# Substitutions in a minibinder against a Hyphomicrobiales response regulator

The target is a response regulator from Hyphomicrobiales, or possibly one domain of it: MPPVTVLVVEDEPLLRMAAIDMVESAGFTAVEAADATQAVEILQSRMDICIVFTDIDMPRGIDGLRLAALIRDRWPPIHVIIT

The starting design is a 94-residue minibinder: QSLVLDDEEYEFYIEKMEEFVEALKEEDEEALEELLEEVEEESEEEFKGNPLAAKLFYLYMKFLIIKYKATKNIEAVVSAFENTAKFLRKQNEQ

Backbone model:
């Protein structure tokens, strides 16, 4: 039973699907978001997110670096990995 | 357990980042395969007491290979490694 939930934030659908497959193959639970807005909504509604993988260059909303800083400020136990 | 990198883990991370970026720039598929195998075999020991960090590092490298092949943007790969290091580095002295 995987104890770790990973949120994948990636705007390109095929890359997002590949990332989800890789996360799940590694034995983690994967949750997906297409942009920073969806990511924030998920983080506000779920208490089990441990890790966030986020794309730097996202076309809508805030970029990945700003999202990472926001997560560090608002959800400090969560670790952010930039892809 | 935390993903915060201590000094030894950070040195390992940086060493592999540099090797990885070089292999990508040279488009050296054999070097990439060897590096992934090395990381898979060594990362759990190098991230002693934190098997989550080891699995995530291996996963991260595979992820960046896919992103690089799709975008051919080496600067994005370097920026990703550097910024991730900032978010994972120990902050005990701040």
């Amino acid at each position: 039973m995987p104890p770790v939930t990973v949120l994948v934030v990636e705007d390109e659908p095929l890359l997002r699907m590949a990332a989800i497959d890789m996360v799940e193959s590694a034995g983690f639970t994967a949750v997906e978001a297409a942009d920073a807005t969806q990511a924030v909504e998920i983080l506000q509604s779920r208490m089990d997110i441990c890790i966030v993988f986020t794309d730097i260059d996202m076309p809508r909303g805030i970029d990945g670096l700003r999202l990472a800083a926001l997560i560090r400020d608002r959800w400090p136990p969560i670790h952010v990995i930039i892809t | 357990q935390s993903l915060v990198l201590d000094d030894e883990e950070y040195e390992f991370y940086i060493e592999k980042m540099e090797e990885f970026v070089e292999a990508l720039k040279e488009e050296d598929e054999e070097a990439l395969e060897e590096l992934l195998e090395e990381v898979e075999e060594e990362s759990e020991e190098e991230f002693k007491g934190n098997p989550l960090a080891a699995k995530l590092f291996y996963l991260y490298m595979k992820f960046l290979i896919i992103k690089y092949k799709a975008t051919k943007n080496i600067e994005a790969v370097v920026s990703a490694f550097e910024n991730t290091a900032k978010f994972l580095r120990k902050q005990n002295e701040q």

The site is largely hydrophobic. Target M22, V23 and A26 lie on a helix, followed by F28 in a loop, while strands supply I51, F53, I81, I82 and T83. The target's acidic E10 and D55 and its helical L65 and R72 also take part. The binder meets this surface mainly through helices 3 and 4.

All structures and outcomes here come from computation, with no affinity measured. Each candidate is made from the best design so far, called the parent, and compared with it.

1. A80L makes predicted binding much weaker. In the parent, this helix 4 alanine sits against target I82 and T83. With leucine, the model finds no reliable placement for the binder, which suggests too little room for the larger side chain.

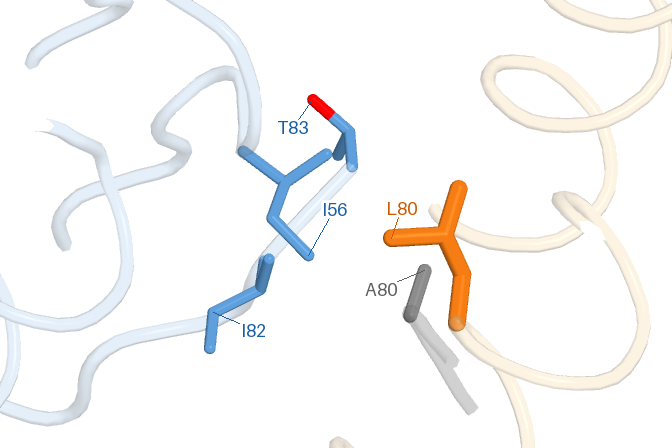
Binder A80L beside target I56, I82 and T83, with the old side chain in gray, the new one in orange and target residues in blue. The close-ups each come from a single predicted structure, whose polar contacts are dashed; some don't hold up in repeat predictions, and the text doesn't count them.

2. K55Y/L64D is far less likely to bind, by the model. On the parent's helix 3, K55 hydrogen-bonds to the backbone of target A26 and rests on F28, while binder L64 grazes target T83. The candidate has no dependable docked structure. A carboxylate near a hydrophobic surface may be costly, but its effect cannot be separated from the tyrosine's.

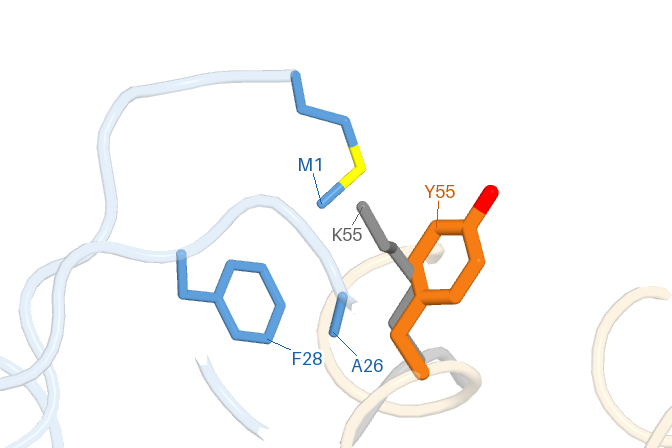
Binder K55Y with target M1, A26 and F28.

3. With K67V/F87L, predicted affinity decreases sharply. The parent's K67, on helix 3, forms salt bridges with target E10 and D55, and its F87, on helix 4, lies against target A68, R72 and I82. Valine cannot pair with acids, and leucine lacks the broad aromatic face. Either loss could explain why the binder's placement becomes uncertain.

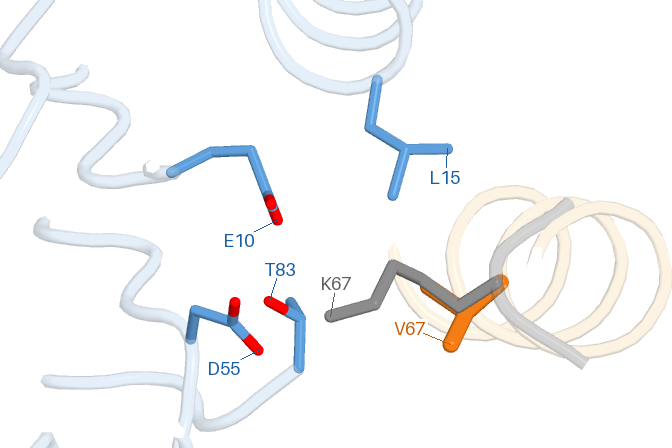
Binder K67V, overlaid on the parent's pose, with target E10, L15, D55 and T83.

4. F63I/I66H gives stronger predicted binding. On helix 3, I63 keeps the phenylalanine's contacts with target M22, F53 and T83 but gives up A19. Binder H66 stays on target M22 and also reaches A18. Elsewhere, binder L59 gains target A26 and binder N83 gains target I82, while binder Y60 leaves target F53. The pair may seat the helix more comfortably, though neither substitution can be credited alone. Both are carried forward in the new parent.

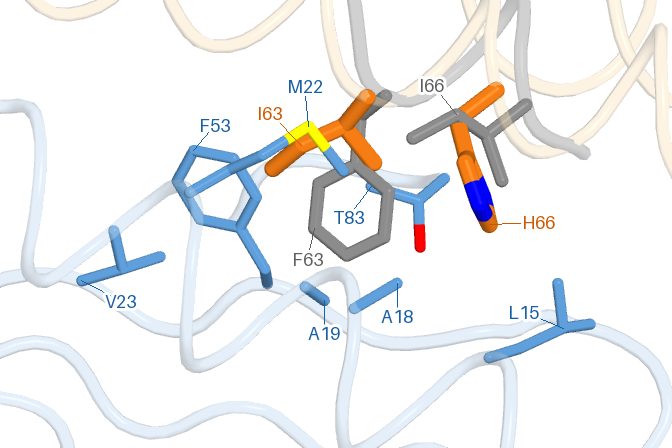
Binder F63I/I66H among target A18, A19, M22, F53 and T83.

5. K55F/Y60V greatly decreases predicted affinity. Binder F55 touches target A26 and F28, but its ring cannot make lysine's hydrogen bond. Also on helix 3, the parent's Y60 spans target I81, I82 and T83 and hydrogen-bonds to the I82 backbone, whereas valine hardly reaches I81. Binder A80 and F87 lose target I82 too, so a looser hold on this strand is a plausible cause.

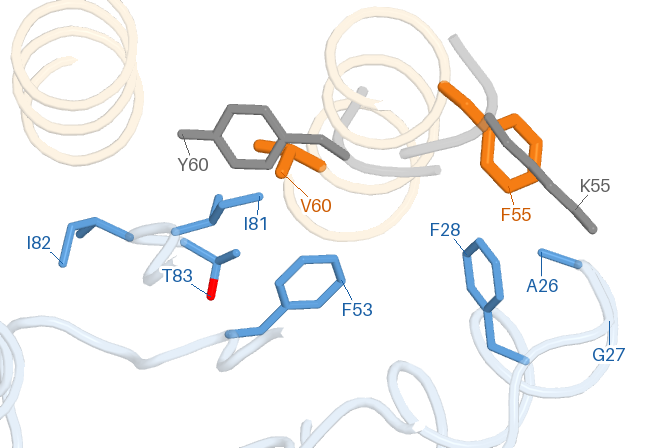
Binder K55F/Y60V with target A26, F28, F53 and I81 through T83.

6. The model rates L59F/A80V much less likely to bind. The parent's L59, on helix 3, nestles among target M22, V23, A26, F28 and F53, and its A80 meets target I82 and T83. Both substitutions add bulk, and no convincing complex emerges. Crowding at either position could be responsible, as suspected for A80L.

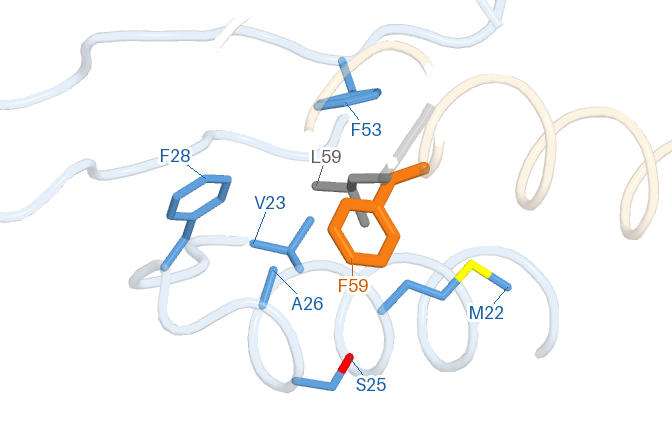
Binder L59F amid target M22, V23, A26, F28 and F53.

7. For Y60R/H66L, predicted binding is much weaker. Binder R60 keeps target I81 and the hydrogen bond to the I82 backbone, but loses tyrosine's packing against I82 and T83. Binder L66 retains target A18 and M22 and adds L15. Putting a charge where an aromatic ring lay may outweigh that gain, although the leucine could also contribute to the decline.

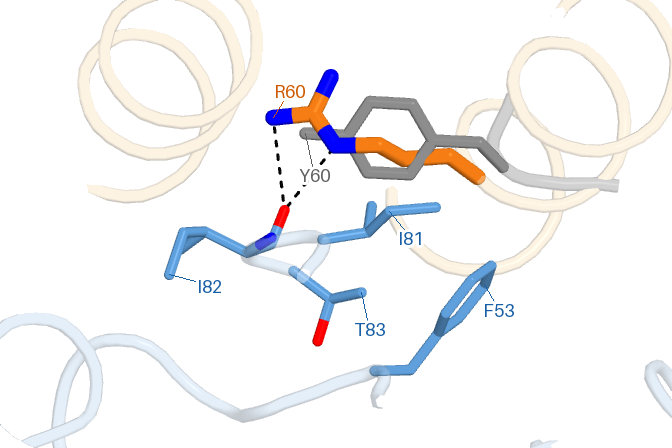
Binder Y60R next to target F53, I81, I82 and T83.

8. A80S/F87Y leaves predicted affinity about the same. Binder S80 preserves alanine's contacts and adds a hydrogen bond to the backbone of target T83. Binder Y87 holds target A68 and R72 but loses I82. These conservative changes may each be harmless, or they may offset one another. Neither is kept.

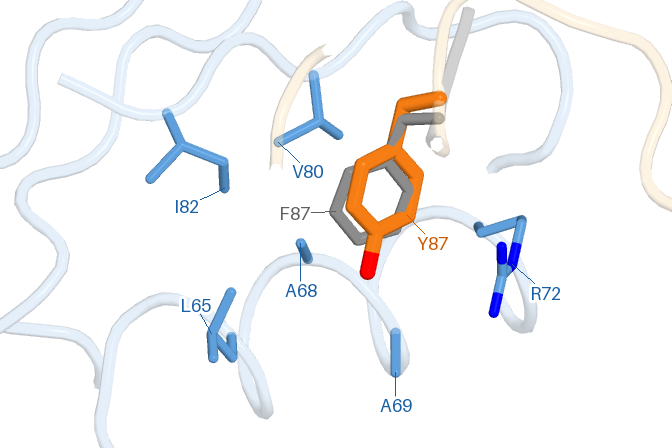
Binder F87Y with target L65, A68, R72 and I82.

9. L59V/I63A brings a large decrease in predicted affinity. Binder V59 still meets target M22, V23 and F53 but falls short of A26 and F28. Binder A63 loses target F53 and T83 and only brushes M22. Shortening side chains on successive turns of helix 3 probably leaves the hydrophobic center underfilled.

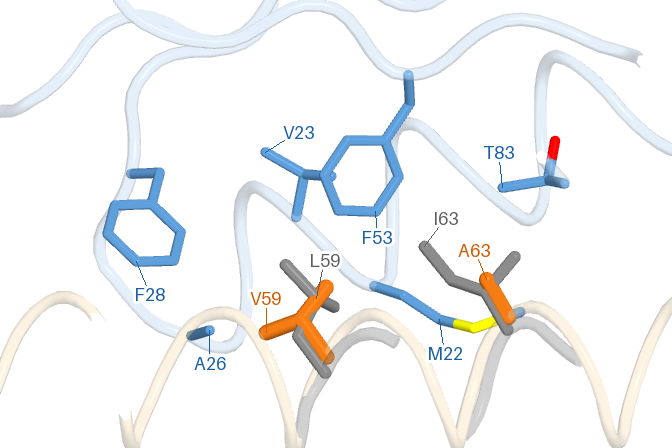
Binder L59V/I63A facing target M22, V23, A26, F28, F53 and T83.

10. L56A/L59W makes binding far less likely, by the model. The parent's L56, on helix 3, covers target F28, I51 and F53. Alanine removes most of that side chain, while tryptophan may overfill the neighboring space at binder position 59. The model cannot settle on a bound arrangement, so both explanations are tentative.

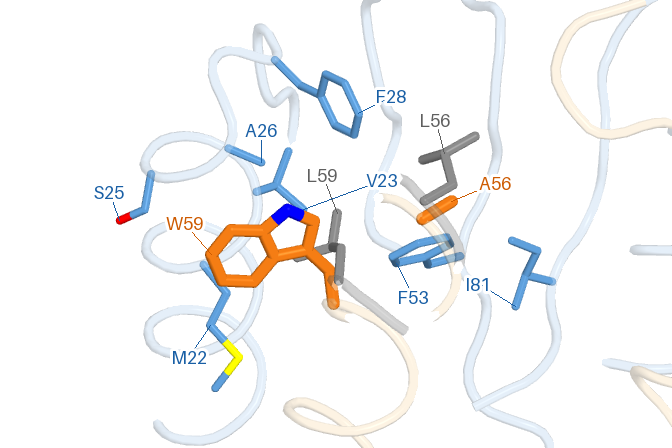
Binder L56A/L59W with target M22, V23, F28, F53 and I81.

11. With S2Y/K67V, predicted binding is far weaker. In the parent, loop residue S2 skims target H79, while K67 pairs with target D55 and hydrogen-bonds to the T83 backbone. The candidate docks differently, with Y2 on target L14 and M17 and V67 on target V4 and F28. Together with candidate 3, this suggests that the lysine helps orient the binder, though neither case isolates K67V.

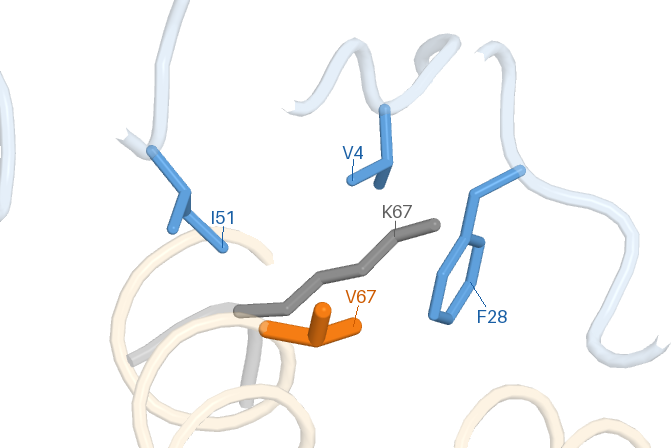
Binder K67V, with the parent overlaid on the candidate's pose, near target V4, F28 and I51.

12. N83Y produces essentially no change in predicted binding. This helix 4 tyrosine keeps asparagine's contacts with target L65 and I82 and extends to I56, while binder Y60 regains target F53. The extra contact brings no evident benefit, and the parent stays.

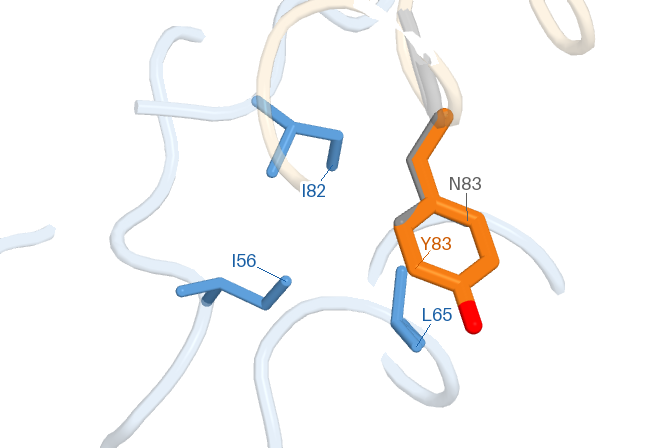
Binder N83Y alongside target I56, L65 and I82.

13. T84D increases predicted affinity. On helix 4, both threonine and aspartate hydrogen-bond to the backbone of target I82, but packing shifts from I81 to I82. Binder K62 now touches target M22, and binder Y60 gains target F53 while losing its own bond to I82. Aspartate may be a better partner for an exposed backbone NH, although these mixed changes do not establish the cause. This candidate becomes the parent, adding T84D to F63I/I66H.

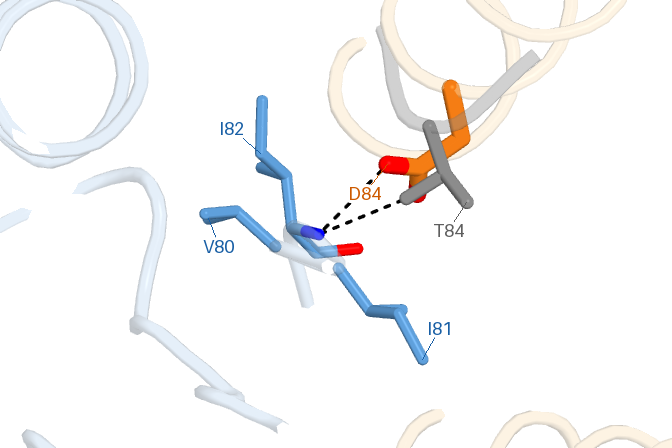
Binder T84D beside target V80, I81 and I82.

14. K55A/A76K is less likely to bind, according to the model. Binder A55 still touches target F28. On helix 4, A76 is only just in reach of target I56 and D57, whereas K76 lies against both and forms a salt bridge with target D55. These gains do not explain the result, but they show that a design can add a salt bridge and still fare worse.

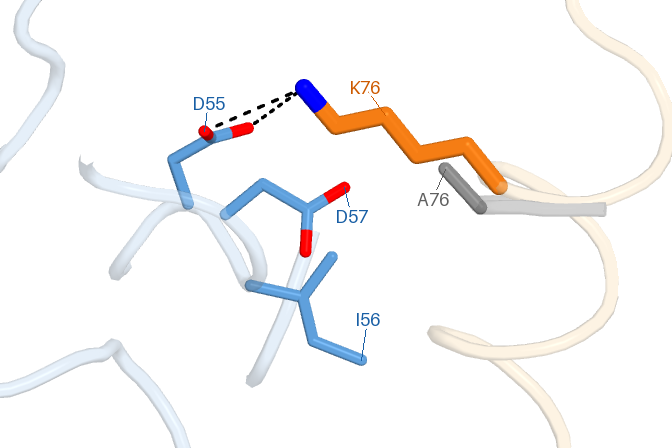
Binder A76K with target D55, I56 and D57.

15. After E9N, predicted affinity decreases steeply. This helix 1 position has no consistent target contact with either side chain. Elsewhere, binder L56 loses its packing against target F53, as does binder K67 against target T83. An indirect effect on the binder's fold is possible, but the contacts leave the size of the drop unexplained.

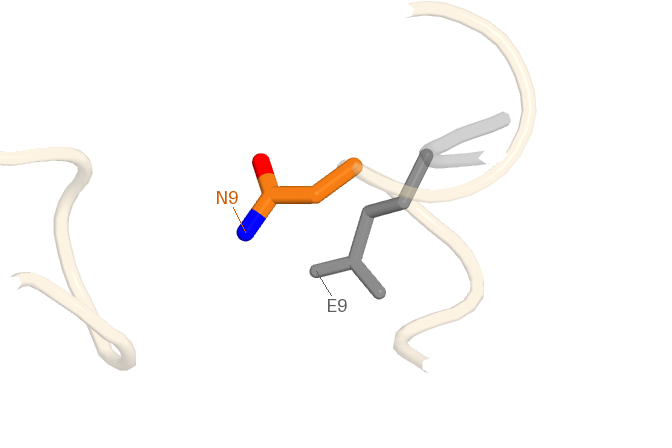
Binder E9N, with no target residue near enough to draw.

16. L59V/N83Y weakens predicted binding. Binder V59 retains target V23, F28 and F53 but loses M22. Binder Y83 keeps target L65, adds I82 and R72, and hydrogen-bonds to that arginine. Since N83Y alone is neutral in an earlier parent, the shorter side chain at 59 is the likelier cause.

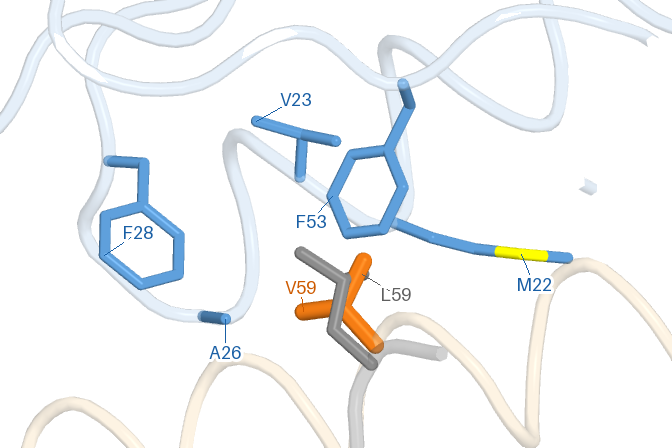
Binder L59V among target M22, V23, A26, F28 and F53.

The best design overall is candidate 13, which carries F63I/I66H/T84D and has a confidently modelled interface and much stronger predicted binding than the start: QSLVLDDEEYEFYIEKMEEFVEALKEEDEEALEELLEEVEEESEEEFKGNPLAAKLFYLYMKILIHKYKATKNIEAVVSAFENDAKFLRKQNEQ

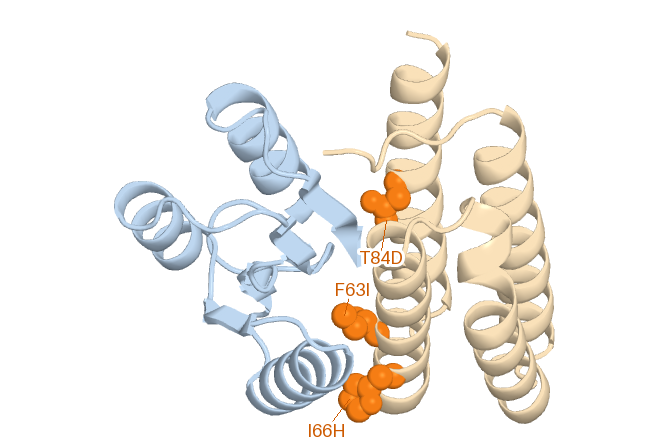
The whole final complex, with the target in pale blue, the binder in pale orange and side chains that differ from the start as orange spheres.

The predictions favor a closely fitted hydrophobic face on binder helix 3. Leucines at 56 and 59 and isoleucine at 63 cover the patch around target M22, F28 and F53, with binder H66 beside target A18. Every candidate that enlarges or shortens L59 fares worse, though each includes another substitution. With the same caveat, the model prefers tyrosine at binder position 60, against the target's strands, and lysine at 67, opposite target E10 and D55.

On helix 4, the predictions favor a small side chain at 80 and aspartate at 84, bonded to the backbone of target I82. Binder position 83 accepts asparagine or tyrosine, and 87 appears best kept aromatic. They argue against bulk at 80, trimming the hydrophobic center, removing the charge at 67, and assuming that a residue away from the interface, such as binder E9, is free to change.